# Side-chain replacements in a minibinder against gp17

The target is the tail completion protein gp17 from Bacillus.

Target sequence: MSLDAASEIASKLKLDKELNTLVEGGIHRGIASDSTKYPRIIFLELKNAEDNFYDNESQGSEVRYQFSVFCNSATVSKEKHIVKALNKCIKELGYVRYDSQDLPEIEEKIYHKALRYRKSFFN

Starting binder sequence: SEIEEFKRRLEEVEKEQKELLDKIDNEPVDDEMKEEYYRIAQEIYSLADDIFLANKRNIKSPELQRLKKKLKKLQKKLVKKAEEQQ

A model of the two together, with the target as the first chain:
Amino acid sequence: MSLDAASEIASKLKLDKELNTLVEGGIHRGIASDSTKYPRIIFLELKNAEDNFYDNESQGSEVRYQFSVFCNSATVSKEKHIVKALNKCIKELGYVRYDSQDLPEIEEKIYHKALRYRKSFFN
Amino acid sequence: SEIEEFKRRLEEVEKEQKELLDKIDNEPVDDEMKEEYYRIAQEIYSLADDIFLANKRNIKSPELQRLKKKLKKLQKKLVKKAEEQQ
């Protein structure tokens, strides 16, 4: 039985004690949480597509995910620690981080770090 | 071309975002609107990622830089709207 990537990620992150202690606003798939607490993590799938064929048979696919770490002024000092803890969890699932983007909203006092991960697998 | 396809995707998602954000300003937010927010967010970030990967393949273009800048504005609107709804 295969699980979809989102379920696997959600299960892994939900069980990590260090990450959940750091992220008081929780870890959520997709859009806004019901919580306004910071820090919080939002993750979403960027791509899930087969990327190779050989003699009309698929040889592999790639999954890409973005993890958005949101902090406010009071919690932005935890950002580096959160990113480190998150990276450990996602690496254990076989993903590789290929991009990191800072998207601060200084006027709204929202600090957003977008982390992008990919995993290739064979069918 | 790949740049022309990025432009088409950006134009479409910008229109969709404007329509959704206008709806949110004028109606109570329901589950359908939340699902549309997710789909639009997913496209905006996926497009930003596709452009990043195109840049890494040495497709250097002033047009790609302009598209990146515009996408950052759309990303900011998403975050701002979500914060306003709390």

All structures and outcomes described here were computed, and none was measured in an experiment.

## F52Y and V79I

In the starting design, the first incumbent, binder F52 (helix 2) rested against target D99, and V79 (helix 3) against target F70. Replacing them together was predicted to destabilize the complex. The mutant had no reliable pose, so neither the added hydroxyl nor the larger branched side chain could be singled out.

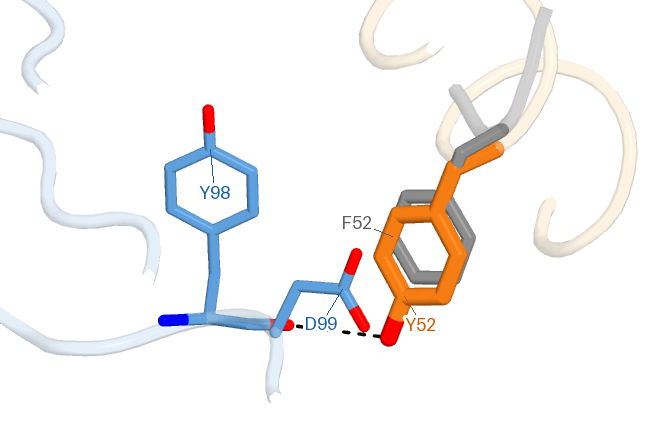
F52Y near target Y98 and D99, with the old side chain gray, the new one orange and target residues blue. Here and below, any dashes link polar atoms that lie close in one sampled model; only those that persist from model to model count as bonds in the text.

## Y38Q, V79L and Q86F

Binder Y38, on helix 2, lay against target G30, I31 and L44. V79 met target F70, and the terminal Q86 met target T36. Predicted affinity fell sharply. The model could not place this mutant with confidence, leaving the cause unresolved.

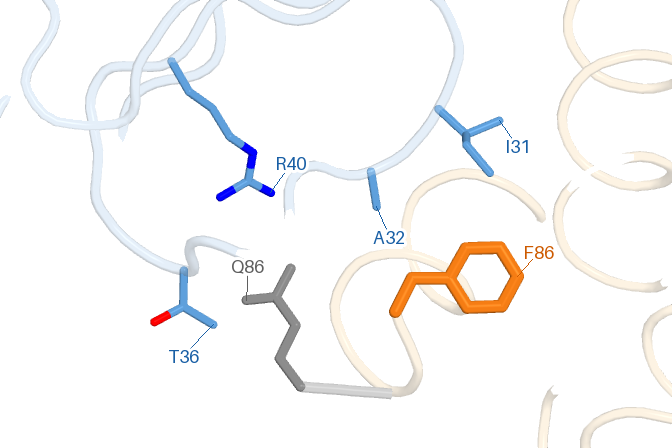
Q86F, overlaid on the incumbent's pose, near target I31, T36 and R40.

## D49L and F52T

Binder D49, on helix 2, formed a salt bridge with target R64, hydrogen-bonded to Y98 and touched L46 and R116. F52 contacted target D99. The pair was computed to be highly unfavorable, and no dependable pose emerged. Leucine cannot make aspartate's polar bonds, a plausible cause, although F52T may have contributed.

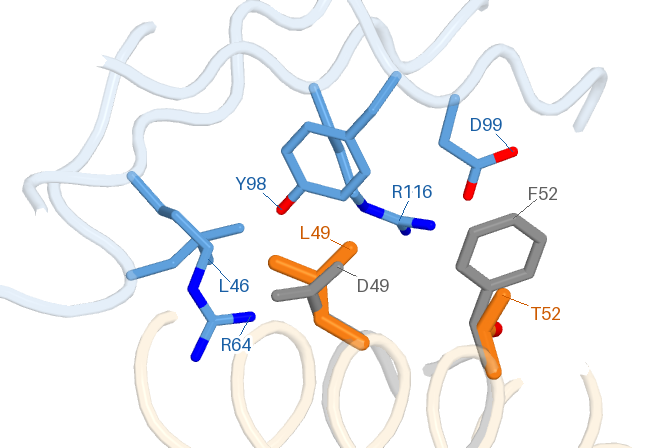
D49L and F52T, overlaid on the incumbent's pose, near target R64, Y98, D99 and R116.

## F52L

Here the binder's ring beside target D99 alone gave way to leucine. By the model, the mutant was less likely to bind, and its placement was uncertain. In this setting, leucine apparently could not stand in for the broader, flat ring.

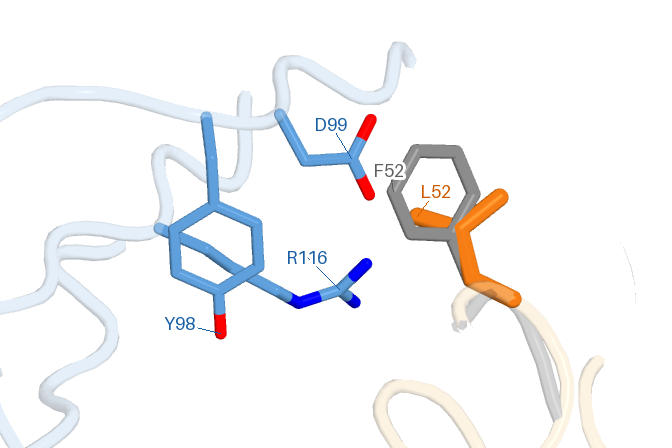
F52L, overlaid on the incumbent's pose, near target Y98, D99 and R116.

## A48E

Binder A48, on helix 2, only grazed target R116. The replacement was predicted to stabilize the complex, and the mutant became the incumbent. E48 formed a salt bridge with R116, as did the binder's neighboring D49. The likely benefit was a negative charge within reach of an arginine that alanine had left unpaired.

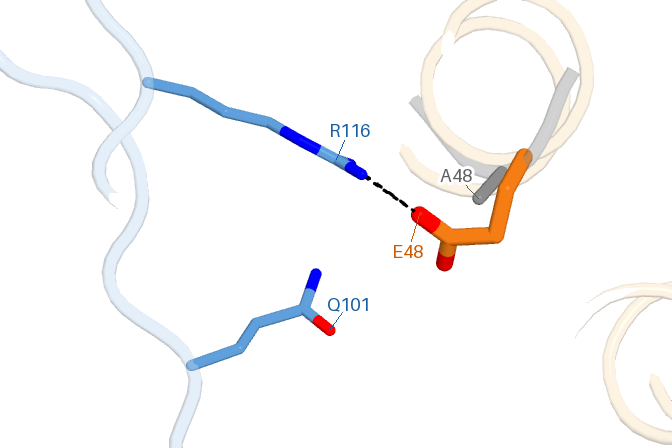
A48E near target Q101 and R116.

## D49G

Binder D49 now bridged both target R64 and R116, besides bonding to Y98. With glycine there, predicted affinity dropped steeply and no trustworthy pose remained. This single replacement suggested that the carboxylate was an anchor, though glycine can also weaken a helix.

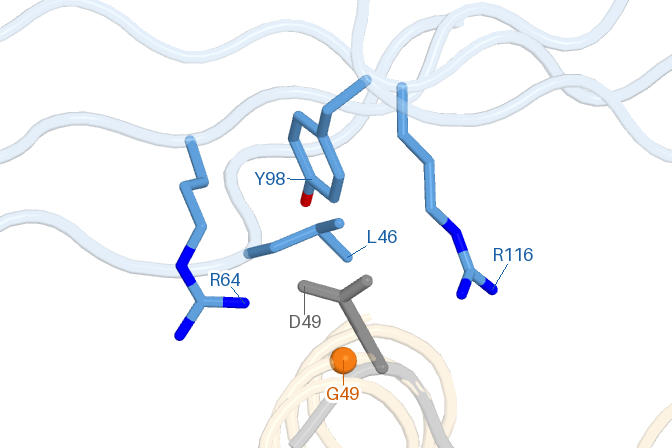
D49G, overlaid on the incumbent's pose, near target L46, R64, Y98 and R116.

## E48K, L53V and K80E

Binder E48 paired with target R116, L53 (helix 2) leaned on target R64 and Y98, and K80 (helix 3) skimmed target E108. The combination was computed to be strongly unfavorable and yielded no settled pose. Both charge reversals could have set like charges together, and valine has less reach than leucine, but these effects were not separated.

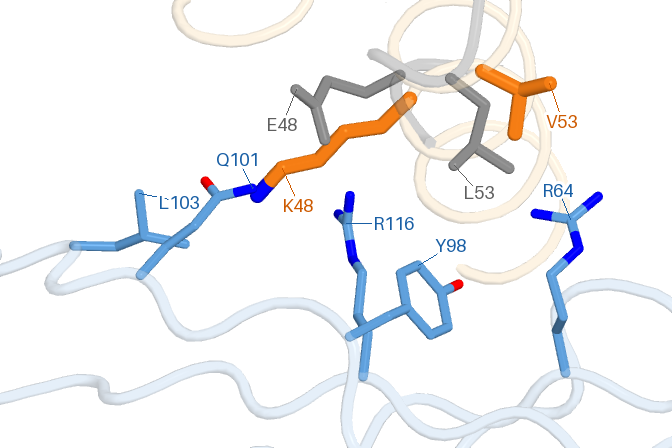
E48K and L53V, overlaid on the incumbent's pose, near target R64, Y98 and R116.

## Q42R and E83I

Binder Q42, on helix 2, hydrogen-bonded to the backbone of target E45. E83, on helix 3, bonded to target Y38, paired with R40 and touched I110. Predicted affinity rose greatly, making this the incumbent.

R42 kept the backbone bond and added a salt bridge with target E45 and contact with L44. I83 nestled against target E105, E108 and I110, while binder K76 gained bonds to target P104 and E105. Better charge pairing and removal of an acid from among glutamates may both have helped.

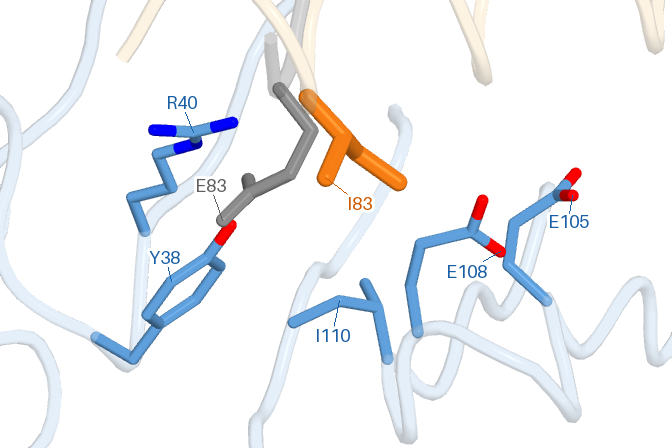
E83I near target Y38, R40, E105, E108 and I110.

## Y38Q, K68R and K70E

Binder Y38 covered target G30 and L44, while K68 and K70, on helix 3, had no lasting contacts. The mutant was more likely to bind, by the model, and took over as incumbent.

Q38 hydrogen-bonded to the backbone of target I31, R68 brushed target D99 and Q101, and E70 stayed clear. The new bond may have helped, but Y38Q had also appeared in a poor mutant, so its own effect remained uncertain.

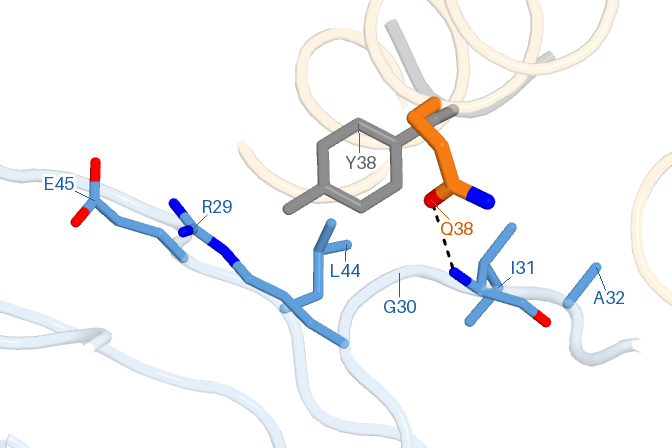
Y38Q near target G30, I31 and L44.

## Q38R, K76A and A82P

Binder Q38 touched target G30 and bonded to the I31 backbone. On helix 3, K76 paired with target E105 and A82 lightly touched target A32. These replacements were predicted to destabilize the complex severely, and no credible pose was found. Proline, which interrupts helical hydrogen bonding, was one suspect among the three.

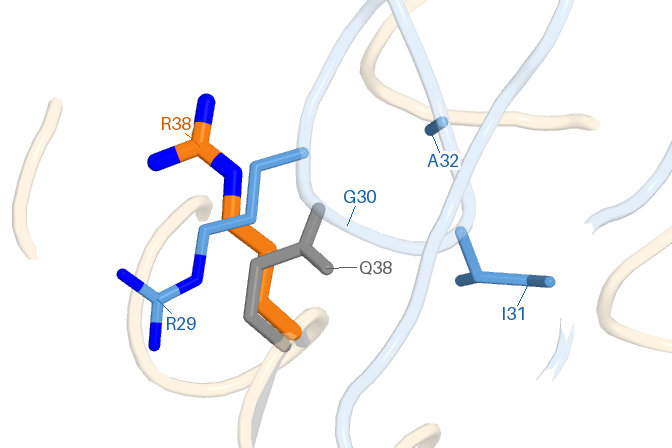
Q38R, overlaid on the incumbent's pose, near target G30, I31 and A32.

## Q38L, Y45L and Q75E

Binder Q38 held its bond to target I31, Y45 (helix 2) spanned target I31, L44 and Q66, and Q75 (helix 3) grazed target R116. Predicted affinity fell a long way. L38 still touched the target but could not hydrogen-bond, L45 kept only Q66, and E75 made glancing contacts. Binder V79 also left target F70. Reduced coverage at position 45 may have been part of the cost.

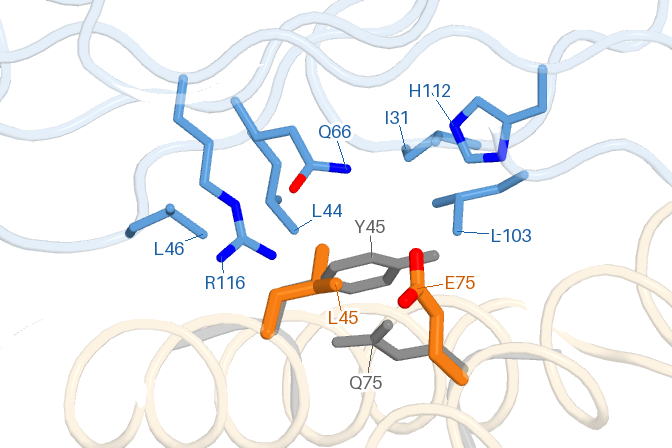
Y45L and Q75E near target I31, L44, Q66, L103 and R116.

## A41M and K76I

Binder A41, on helix 2, touched target I31, and K76 held its salt bridge with target E105. The pair was computed to be favorable and was carried forward as the incumbent.

M41 had no persistent contact, and I76 only skimmed target P104 and E105, so neither explained the gain directly. Elsewhere, binder R42 regained contact with target L44, and E48 bonded to Q101 while nearing the like-charged D99. Binder Q38 lost its backbone bond. A small shift in seating may have been responsible.

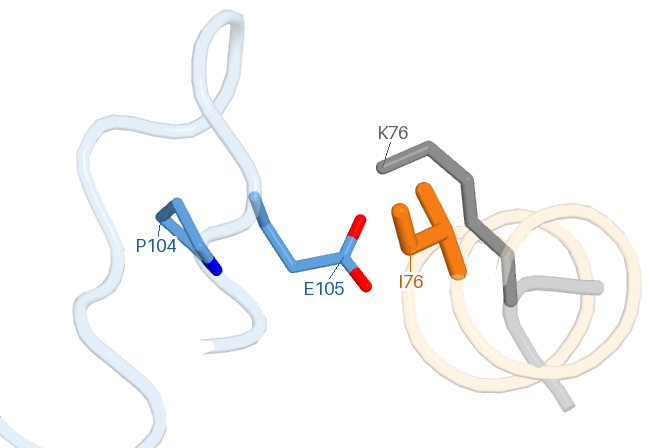
K76I near target P104 and E105.

## R68N

Binder R68 made only fleeting contact with target Q101. With asparagine, the design was far less likely to bind, by the model. N68 did not engage the target, and binder Q38, K72 and I83 lost contacts with target G30, L103 and E105, respectively. A long, positive side chain may have helped orient the binder, though so light a contact hardly explained the drop.

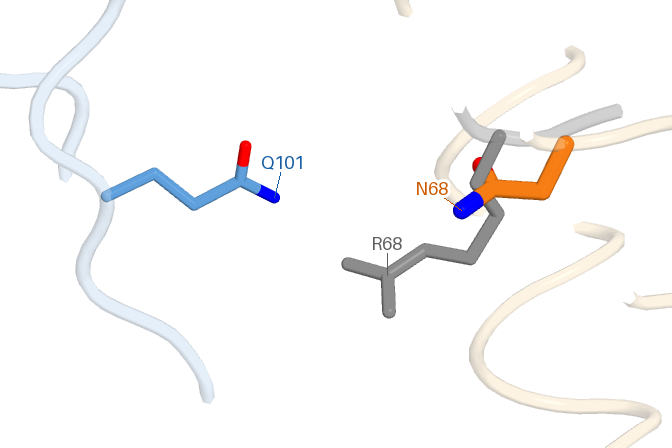
R68N near target Q101.

## F52G and L53F

Binder F52 lay on target Y98 and D99, and L53 on target R64 and Y98. Predicted affinity was essentially unchanged, and the incumbent stayed. G52 lost its contacts, while F53 kept leucine's partners. The new ring may have compensated for the missing one, which would fit the earlier cost of F52L alone.

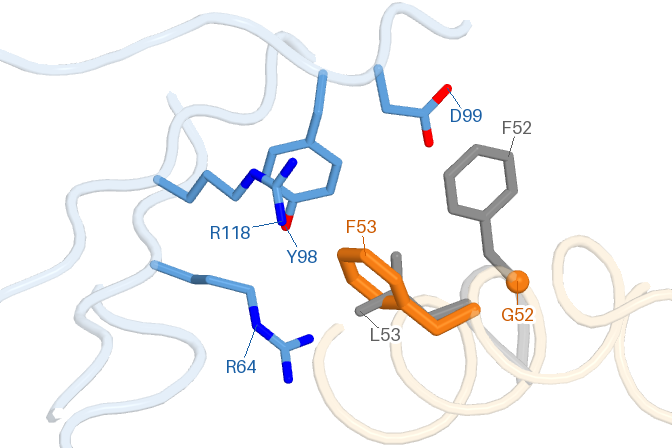
F52G and L53F near target R64, Y98 and D99.

## R42F and E48D

Binder R42 rested on target L44, and E48 bonded to target Q101 and R116. The mutant was computed to be very unfavorable. D48 kept both bonds, but F42 moved to target L46, and binder S46 lost its hydrogen bond to the L46 backbone. The ring may have disturbed that strand contact, although the shorter acid could not be excluded.

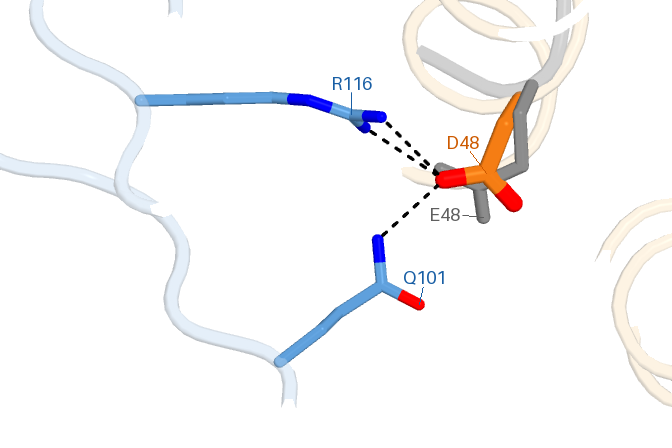
E48D near target Q101 and R116.

## I83L

Binder I83 sat against target E105, E108 and I110. Its isomer leucine was predicted to destabilize the complex greatly. L83 had the same partners, though distant contacts around target G30 and I31 shifted. The contacts offered no clear explanation, but side-chain shape presumably mattered.

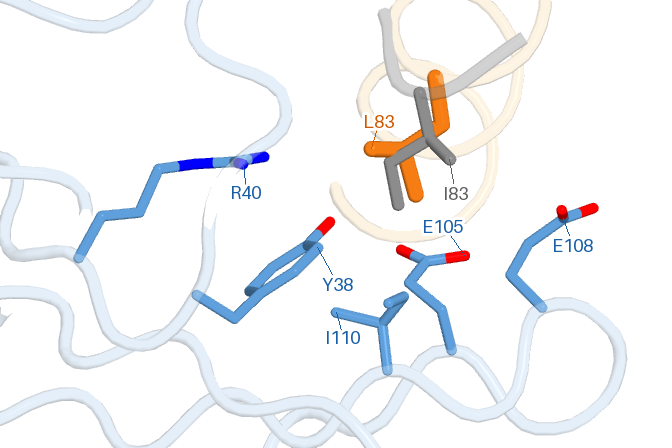
I83L near target E105, E108 and I110.

## I76K and V79I

Binder I76 brushed target P104 and E105, and V79 pressed on E105. Predicted affinity declined sharply. K76 recovered its backbone bond to P104 and salt bridge with E105, and I79 still met E105, but binder K72 and Q75 both lost target L103. The restored bonds apparently did not make up for a changed fit along helix 3.

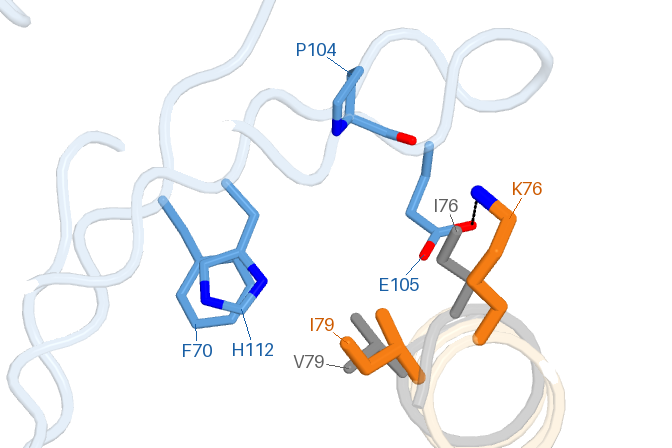
I76K and V79I near target F70, P104 and E105.

## Y45F and I83V

Binder Y45 contacted target L44 and Q66, and I83 contacted target E105, E108 and I110. The model rated this mutant much less likely to bind. F45 traded L44 for target H112, and V83 retained only E108. Valine's shorter reach was a plausible cause, but the missing hydroxyl could also have mattered.

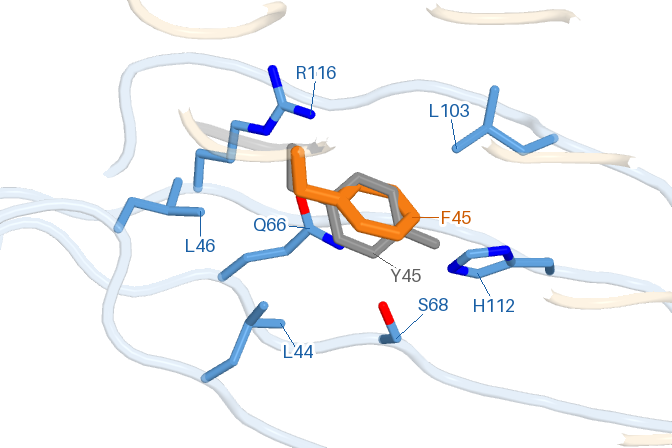
Y45F near target L44, Q66 and H112.

## K34V and Y37F

On helix 2, binder K34 lay against target I31, while Y37 had no consistent partner. The pair was computed to be markedly unfavorable. V34 lost I31 and F37 picked it up, while binder K72 and Q75 left target L103. Those distant losses suggested a shifted pose that neither replacement clearly explained.

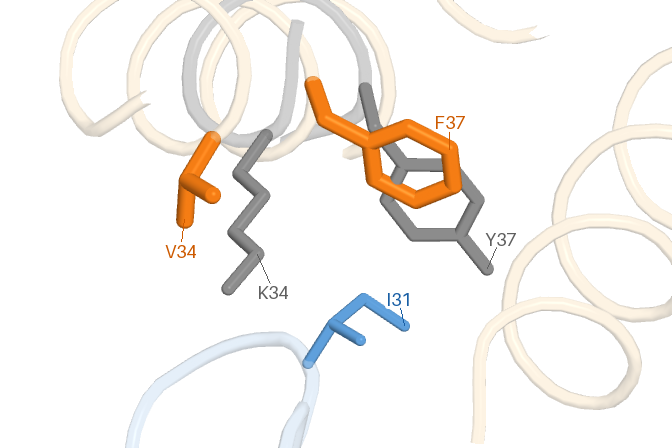
K34V and Y37F near target I31.

## What gp17 wants from a binder

The best design carried Y38Q, A41M, Q42R, A48E, K68R, K70E, K76I and E83I. Its modelled interface was confident, and its predicted affinity was far above that of the start.

Final binder sequence: SEIEEFKRRLEEVEKEQKELLDKIDNEPVDDEMKEEYQRIMREIYSLEDDIFLANKRNIKSPELQRLRKELKKLQIKLVKKAIEQQ

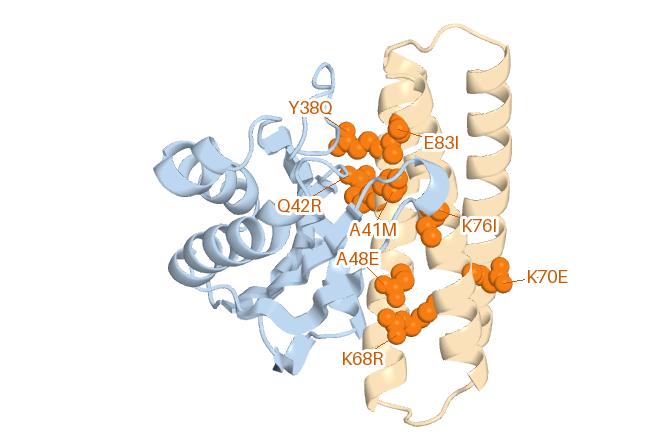
The final complex, with the target pale blue, the binder pale orange and side chains that differ from the start as orange spheres.

On helix 2, the predictions favored acids facing target R64 and R116: binder D49 and E48, each tested alone, alongside the untested D50. They also favored bulk at binder positions 52 and 53 over target Y98, with phenylalanine preferred to leucine at 52. Binder K34, Q38, R42 and Y45 covered target G30, I31, L44 and Q66, although their replacements were only tested in combinations.

On helix 3, the predictions favored isoleucine specifically at binder position 83, against target E105, E108 and I110, and arginine over asparagine at 68. Binder K72 and Q75 lay on target L103, and that patch lost contacts in several poor mutants. Every mutant that enlarged binder V79 also fared worse, though always with other replacements.

The predictions argued against removing the acid at binder position 49 or reshaping I83 and, less directly, against charge reversals at 48 and 80 or proline in helix 3. Extra salt bridges did not guarantee a predicted gain when packing was lost elsewhere.